The target is a bacterial protein containing a DksA/TraR C4-type zinc finger domain. Its site is largely helical, formed by two stretches far apart in sequence.

Target sequence: MAAMDKNKLVHFTKKLLTEYERVQKELGYLQTDIAELEGTSLVTEYEEKSSIEEQKDYILNFLTHDAAELKEIQLALQKTLDGTYGICERCGQTIEEDRLEAVPTGRYCKKCEEELEKEQR

Starting antibody Fv: VH: QVQLQESGPGLVKPSETLSLTCTVSGGSIRGHSWSWIRQPPGKGLEWIGYIDDDENTNYNPSLKSRVTISVDTAKNQFSLNLNSVTAADTAVYYCARIYLWPDEDDDVIFIIYVWGQGTPVTVSS VL: DIVMTQSPLSLPVTPGEPASMSCRSSQSVVDSDGYNVLDWYLQKPGQSPQLLIYLADIRLSGVSDRFSGSGSGTNFTLKISRVEAEDVGVYYCMQSLHGLGTFGPGTKVDIK

Modelled complex:
């Protein structure tokens, strides 16, 4: 099994770092939005409270997705440190470059992804 | 899980050469970069230098004239030679695996990811 | 030569409370790609150092989310949101811009 060449590793590491910065910034904006809603959620009329709770639920759903995405990026970046980035966690073969280009946090090669989907049926 | 273990004499006489070896287990030494760091008793950490996967070296300027880091791929080991030691070289010596990240202008940065257990070395008559 | 300083050098803490420490470089540690080349290590008593945070704010997988790093340029902070007994040790910042590593003097965190 051939290790990922250095230039390709640098390429994907920079993609991951760019995505880390983007997601981290989005998390910051969403946390500010929640704080503002809580700060302006002074008890007023029933109607206004219901609308604020709907907005908070919406933002909290995005926070949950971004937090999970950040953890996936952290794991992928850690693999670059380990020397295991781009290696399928199931079979140990190299993950296809076009899969990593589309989803840099990808953990499995195409074949193993299909096998895992079958096992979950 | 790569593991690193330092070995070498714990006592070295002044003016002689300190020689340490780091044995790498649970992974290959090839394709990675390696470093030495030291810590004098009761003091902070001092980076000594690294050797990259092409065997290019980079050393702390304060030690550069006395330091050699080398790799023995057949033994899966890398080593530190520090010439002309004095009492100031008394420290715990750590070997480490590092990751070198090239930046856009062909410069490099590094991150010290896996540390050895450390081996104490005393320089004394 | 880049000089790294840390403050405070000694940080007594109370379990359950937040803690904060800073690291300052004599020159910018921003590389040509715009990354802050500043890492945080923890050396627990009797142990080798371990990486906690790299590139100023990226937490290593497996490190508790109670730890967070921030800052840019020459001024960096490590925060612990709720201190626990296992957080005791010496925290070192390190820069490695241009492939030359420099550690700060360390912040010793200990329980009051």

Binder residues carry HC or LC for the heavy or light chain, numbered sequentially along each; unlabelled residues belong to the target. Every complex here is modelled, so all outcomes are predictions rather than measurements. Each candidate is compared with the parent, the best design so far.

## Two tyrosines at L81

HC Y99 in CDR-H3 and framework residue LC Y54 both rest against L81. HC Y99W/LC Y54F would impair recognition of the target. True?

True, predicted recognition suffers. HC W99 adds T13 and LC F54 adds L77, but HC Y113 loses its hydrogen bond to D82. The extra packing may not repay that loss.

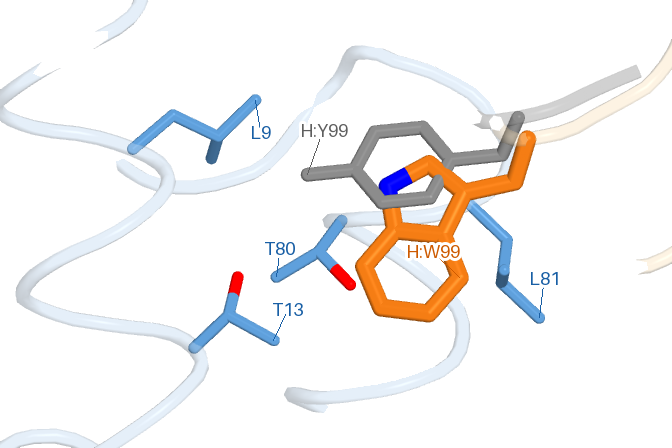
HC Y99W beside L9, T13, T80 and L81, with the old side chain gray, the new one orange and the target blue. The close-ups each come from a single predicted structure, whose polar contacts are dashed; the description keeps to bonds found in a majority of the models.

## CDR-H3 and CDR-L2

HC I111 grazes L81, while LC I58 lies against Y20 and L77. Consider HC I111D/LC I58F. Does it raise, lower or preserve binding?

It sharply lowers predicted binding, and no reliable complex emerges. A charge near L81 or a bulky ring near Y20 could be responsible.

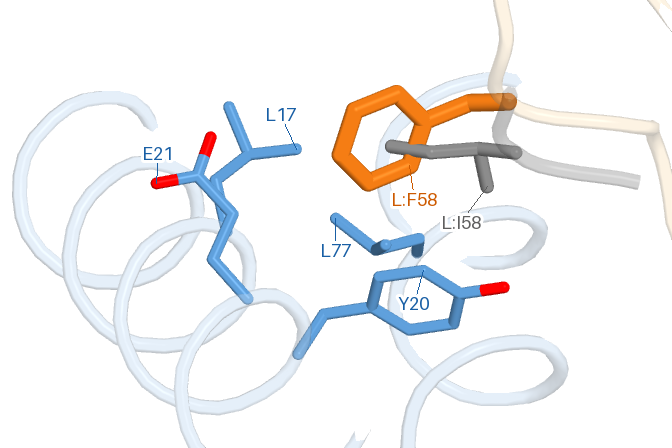
LC I58F with L17, Y20, E21 and L77.

## A pair of threonines

HC Y113 contacts L81 and hydrogen-bonds to Q78 and D82; LC I58 still meets Y20 and L77. Can you tell me whether HC Y113T/LC I58T damages the interface?

No, predicted binding benefits, and this becomes the parent. HC T113 keeps only L81, and LC T58 touches L17 and Y20. LC S61 loses a backbone hydrogen bond to Q78, but HC R97 gains a salt bridge with D82, and HC W101 and LC Y35 reach K14. Smaller side chains may let their neighbours settle better, though neither change earns the credit alone.

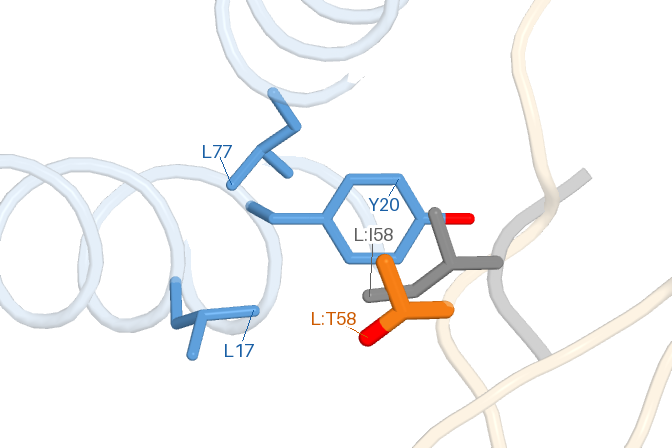
LC I58T among L17, Y20 and L77.

## Near T13 and Q74

HC Y99 now contacts L9 and L81 and hydrogen-bonds to T13. LC R59, in CDR-L2, makes backbone hydrogen bonds with Y20 and Q74. Tell me whether HC Y99L/LC R59Q affects binding.

It seems to: modelled binding weakens greatly. LC Q59 still bonds to both partners, but HC L99 retains only L81. Leucine lacks tyrosine's reach and hydroxyl, which may explain part of the loss.

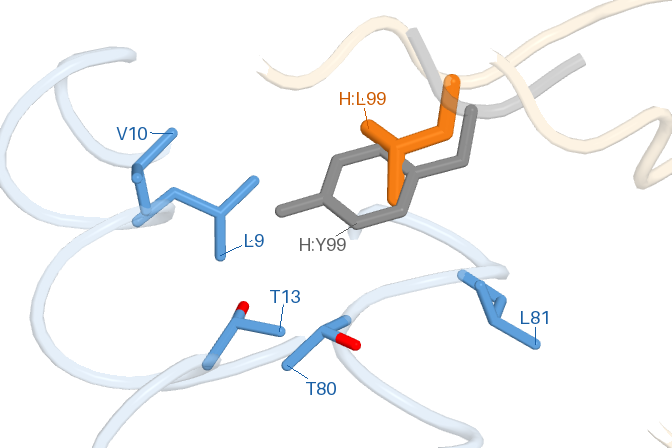
HC Y99L with L9, V10, T13, T80 and L81.

## Near V10 and L81

HC P102 in CDR-H3 brushes V10, and LC Y54 sits against L81. HC P102R/LC Y54K would impair recognition. True?

True, predicted recognition is badly impaired, with no dependable binding arrangement. Both changes bring positive charge toward hydrophobic residues on a surface already bearing lysines, a plausible mismatch.

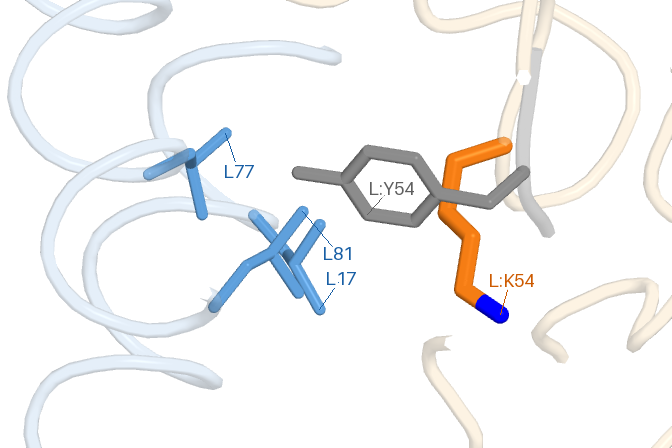
LC Y54K, placed on the parent's pose, near L17, L77 and L81.

## CDR-L1

LC D33 forms a salt bridge with K14, and LC Y35 lies against K14 and L17. Consider LC D33N/Y35K. Does binding rise, fall or hold?

Predicted binding falls steeply, and the complex cannot be modelled with confidence. Removing an acid and adding a lysine probably turns attraction to K14 into repulsion.

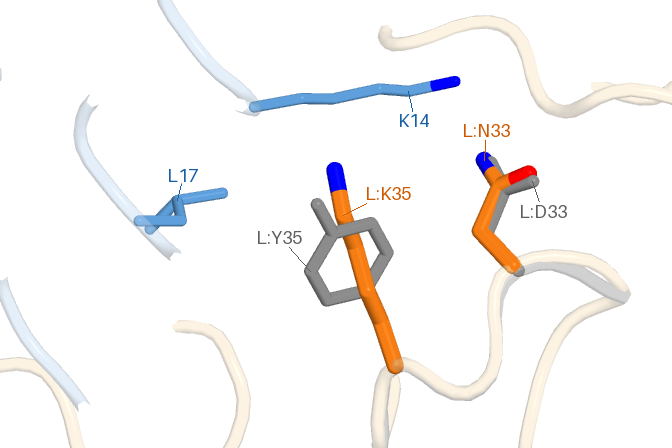
LC D33N/Y35K, overlaid on the parent's pose, beside K14 and L17.

## Arginine and leucine

HC R97 in CDR-H3 bonds to the L81 backbone and pairs with D82. LC L60 in CDR-L2 skims Q74, Q78 and L81. Would you say HC R97K/LC L60G damages the interface?

Yes, predicted binding suffers heavily. HC K97 hardly reaches L81 or D82, LC G60 only grazes Q78, and LC S61 loses Q74. Lysine keeps the charge but apparently cannot reproduce arginine's hydrogen bonds; glycine may also loosen its loop.

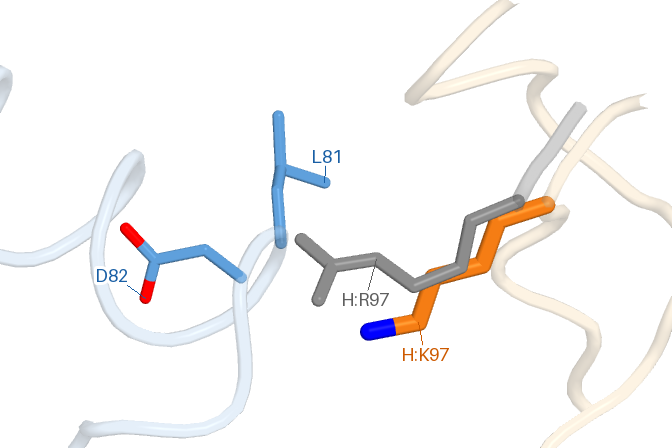
HC R97K next to L81 and D82.

## Two heavy-chain loops

HC H32 in CDR-H1 lightly touches D82 and G83, as HC P102 does V10. Tell me whether HC H32F/P102A affects binding.

It seems to: predicted binding improves, and both changes carry forward. HC F32 packs against D82 and G83, while HC A102 has no lasting contact and HC W101 loses K14 and L17. The larger ring may cover the helix end better, though removing proline could also matter.

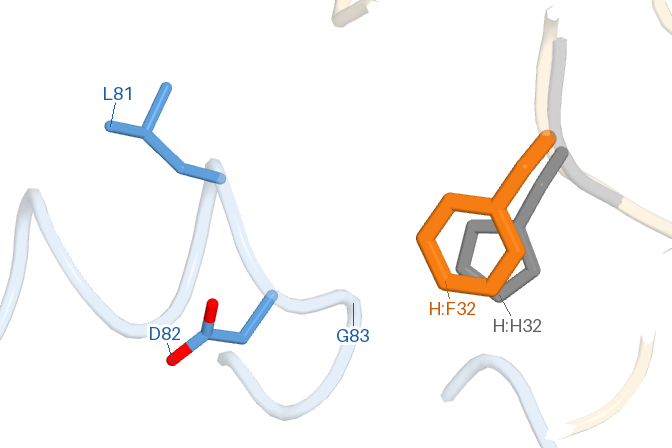
HC H32F near L81, D82 and G83.

## Near K6 and T13

HC D54 in CDR-H2 forms a salt bridge with K6; HC Y99 touches L9 and L81 and bonds to T13. HC D54L/Y99F would impair recognition. True?

True, predicted recognition deteriorates severely, leaving no trustworthy complex. Leucine cannot pair with K6, and phenylalanine cannot hydrogen-bond to T13; either loss might be decisive.

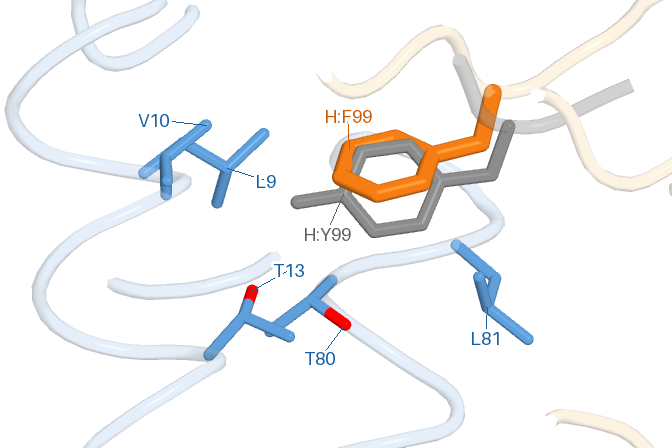
HC Y99F with L9, V10, T13, T80 and L81.

## A pair of lysines

HC A102 has no stable partner, while LC Y54 contacts L81. Consider HC A102K/LC Y54K. Does it raise, lower or preserve binding?

It lowers predicted binding drastically, again without a reliable pose. Lysine beside L81 is the recurring suspect, but both candidates carrying it also put a positive charge at HC 102.

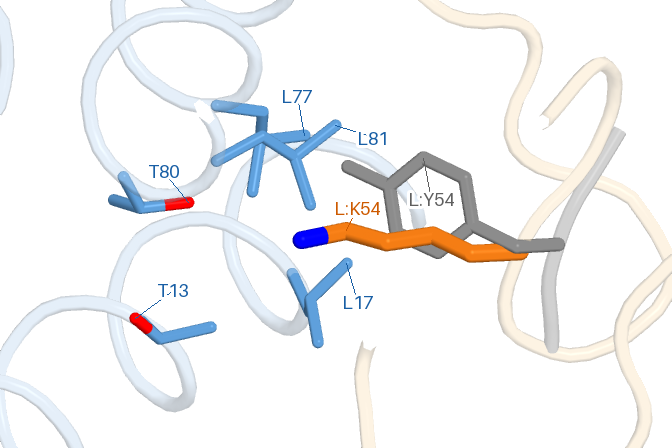
LC Y54K near T13, L17, L77, T80 and L81.

## CDR-H1 and CDR-L2

HC F32 covers D82 and G83, and LC R59 makes backbone bonds with Y20 and Q74. Can you tell me whether HC F32Y/LC R59Q damages the interface?

Yes, predicted binding is much poorer. The binder shifts, HC Y32 merely brushes G83, and HC R97 loses its salt bridge with D82. The added hydroxyl may not fit. LC Q59 keeps both partners, yet has now appeared in two large setbacks, so it may contribute.

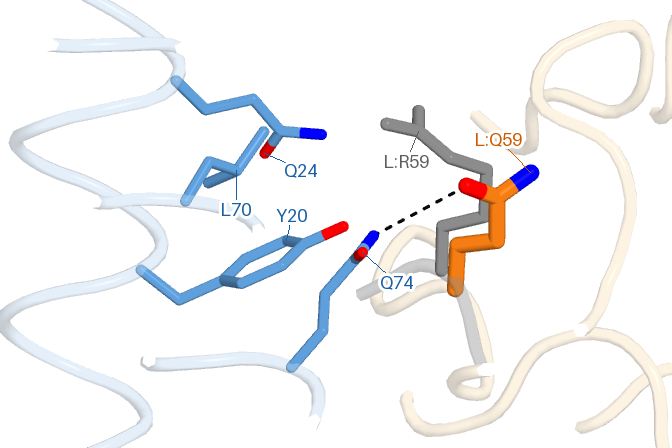
LC R59Q with Y20, Q24, L70 and Q74.

## Tryptophan and threonine

HC W101 in CDR-H3 rests on V10, and LC T58 on L17 and Y20. Tell me whether HC W101T/LC T58M affects binding.

It seems to: modelled binding weakens greatly. HC T101 scarcely reaches V10, and LC M58 loses L17. New contacts appear at T80, K14 and Q78, but the HC R97 salt bridge with D82 breaks. Threonine probably covers too little of V10, while methionine may be too long for LC 58.

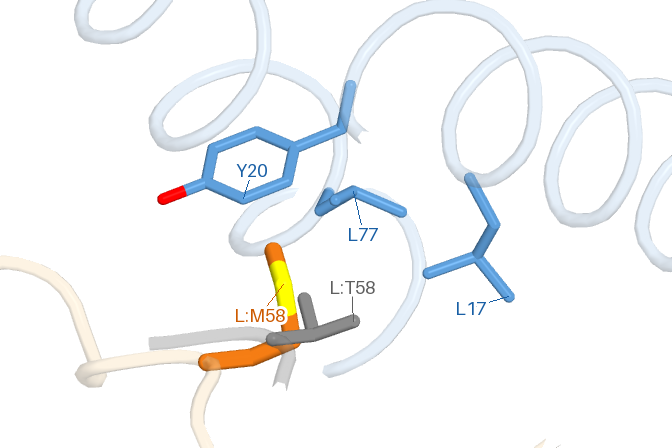
LC T58M among L17, Y20 and L77.

## Two serines

HC S33 in CDR-H1 makes no steady contact, and LC S61 in CDR-L2 touches Q74 and Q78. HC S33D/LC S61Y would impair recognition. True?

Not true; predicted recognition improves, making this the parent. HC D33 forms a salt bridge with K6 as HC D53 gives one up, and HC Y99 and the HC L100 backbone also engage K6. LC Y61 adds L75. A well-placed acid and a broader side chain plausibly secure both edges of the site.

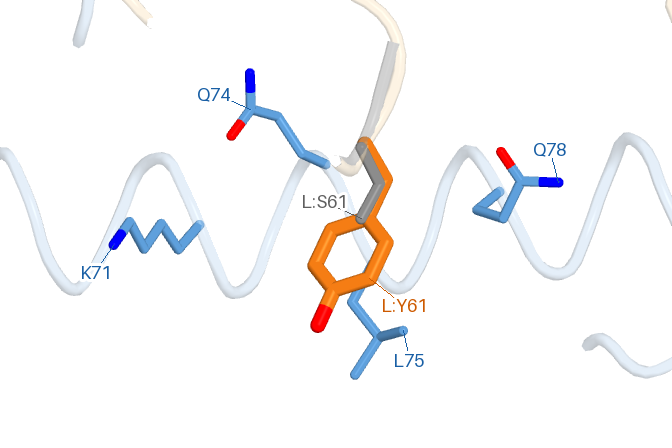
LC S61Y beside K71, Q74, L75 and Q78.

## Larger light-chain rings

LC Y54 contacts L81, while LC L60 skims Q74, Q78 and L81. Consider LC Y54W/L60Y. Does binding rise, fall or hold?

Predicted binding falls, and the parent stays. LC W54 spreads across T13, L17, L77 and L81, and LC Y60 packs against L81. These added contacts do not explain the decline.

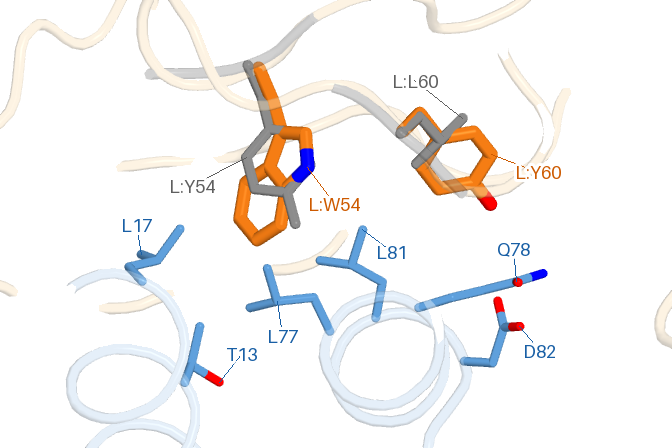
LC Y54W/L60Y with T13, L17, L77, Q78, L81 and D82.

## What this target wants

The best design combines HC H32F/S33D/P102A/Y113T with LC I58T/S61Y. Its interface is confidently modelled, and its predicted binding is far better than at the start.

Final sequence: VH: QVQLQESGPGLVKPSETLSLTCTVSGGSIRGFDWSWIRQPPGKGLEWIGYIDDDENTNYNPSLKSRVTISVDTAKNQFSLNLNSVTAADTAVYYCARIYLWADEDDDVIFIITVWGQGTPVTVSS VL: DIVMTQSPLSLPVTPGEPASMSCRSSQSVVDSDGYNVLDWYLQKPGQSPQLLIYLADTRLYGVSDRFSGSGSGTNFTLKISRVEAEDVGVYYCMQSLHGLGTFGPGTKVDIK

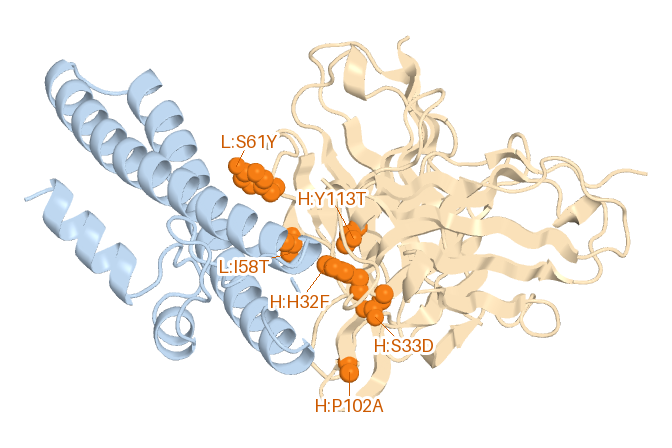
The final complex, with the target pale blue, the binder pale orange and side chains differing from the start as orange spheres.

The predictions favor tyrosines at HC 99 and LC 54 around L81, with HC R97 bonding to its backbone. HC W101 covers V10 and T13, while LC Y35 and LC L55 cover L17. Acids at HC 33 and LC 33 pair with K6 and K14, and LC R59 makes backbone bonds with Y20 and Q74.

They also favor compact residues at HC 102, HC 113 and LC 58, and rings at the edges: phenylalanine at HC 32 and tyrosine at LC 61.

They discourage new positive charges near V10, K14 or L81, removing acids that pair with lysines, and enlarging the central tyrosines merely to add contacts. Since every change came with a partner, these preferences for single positions remain inferences.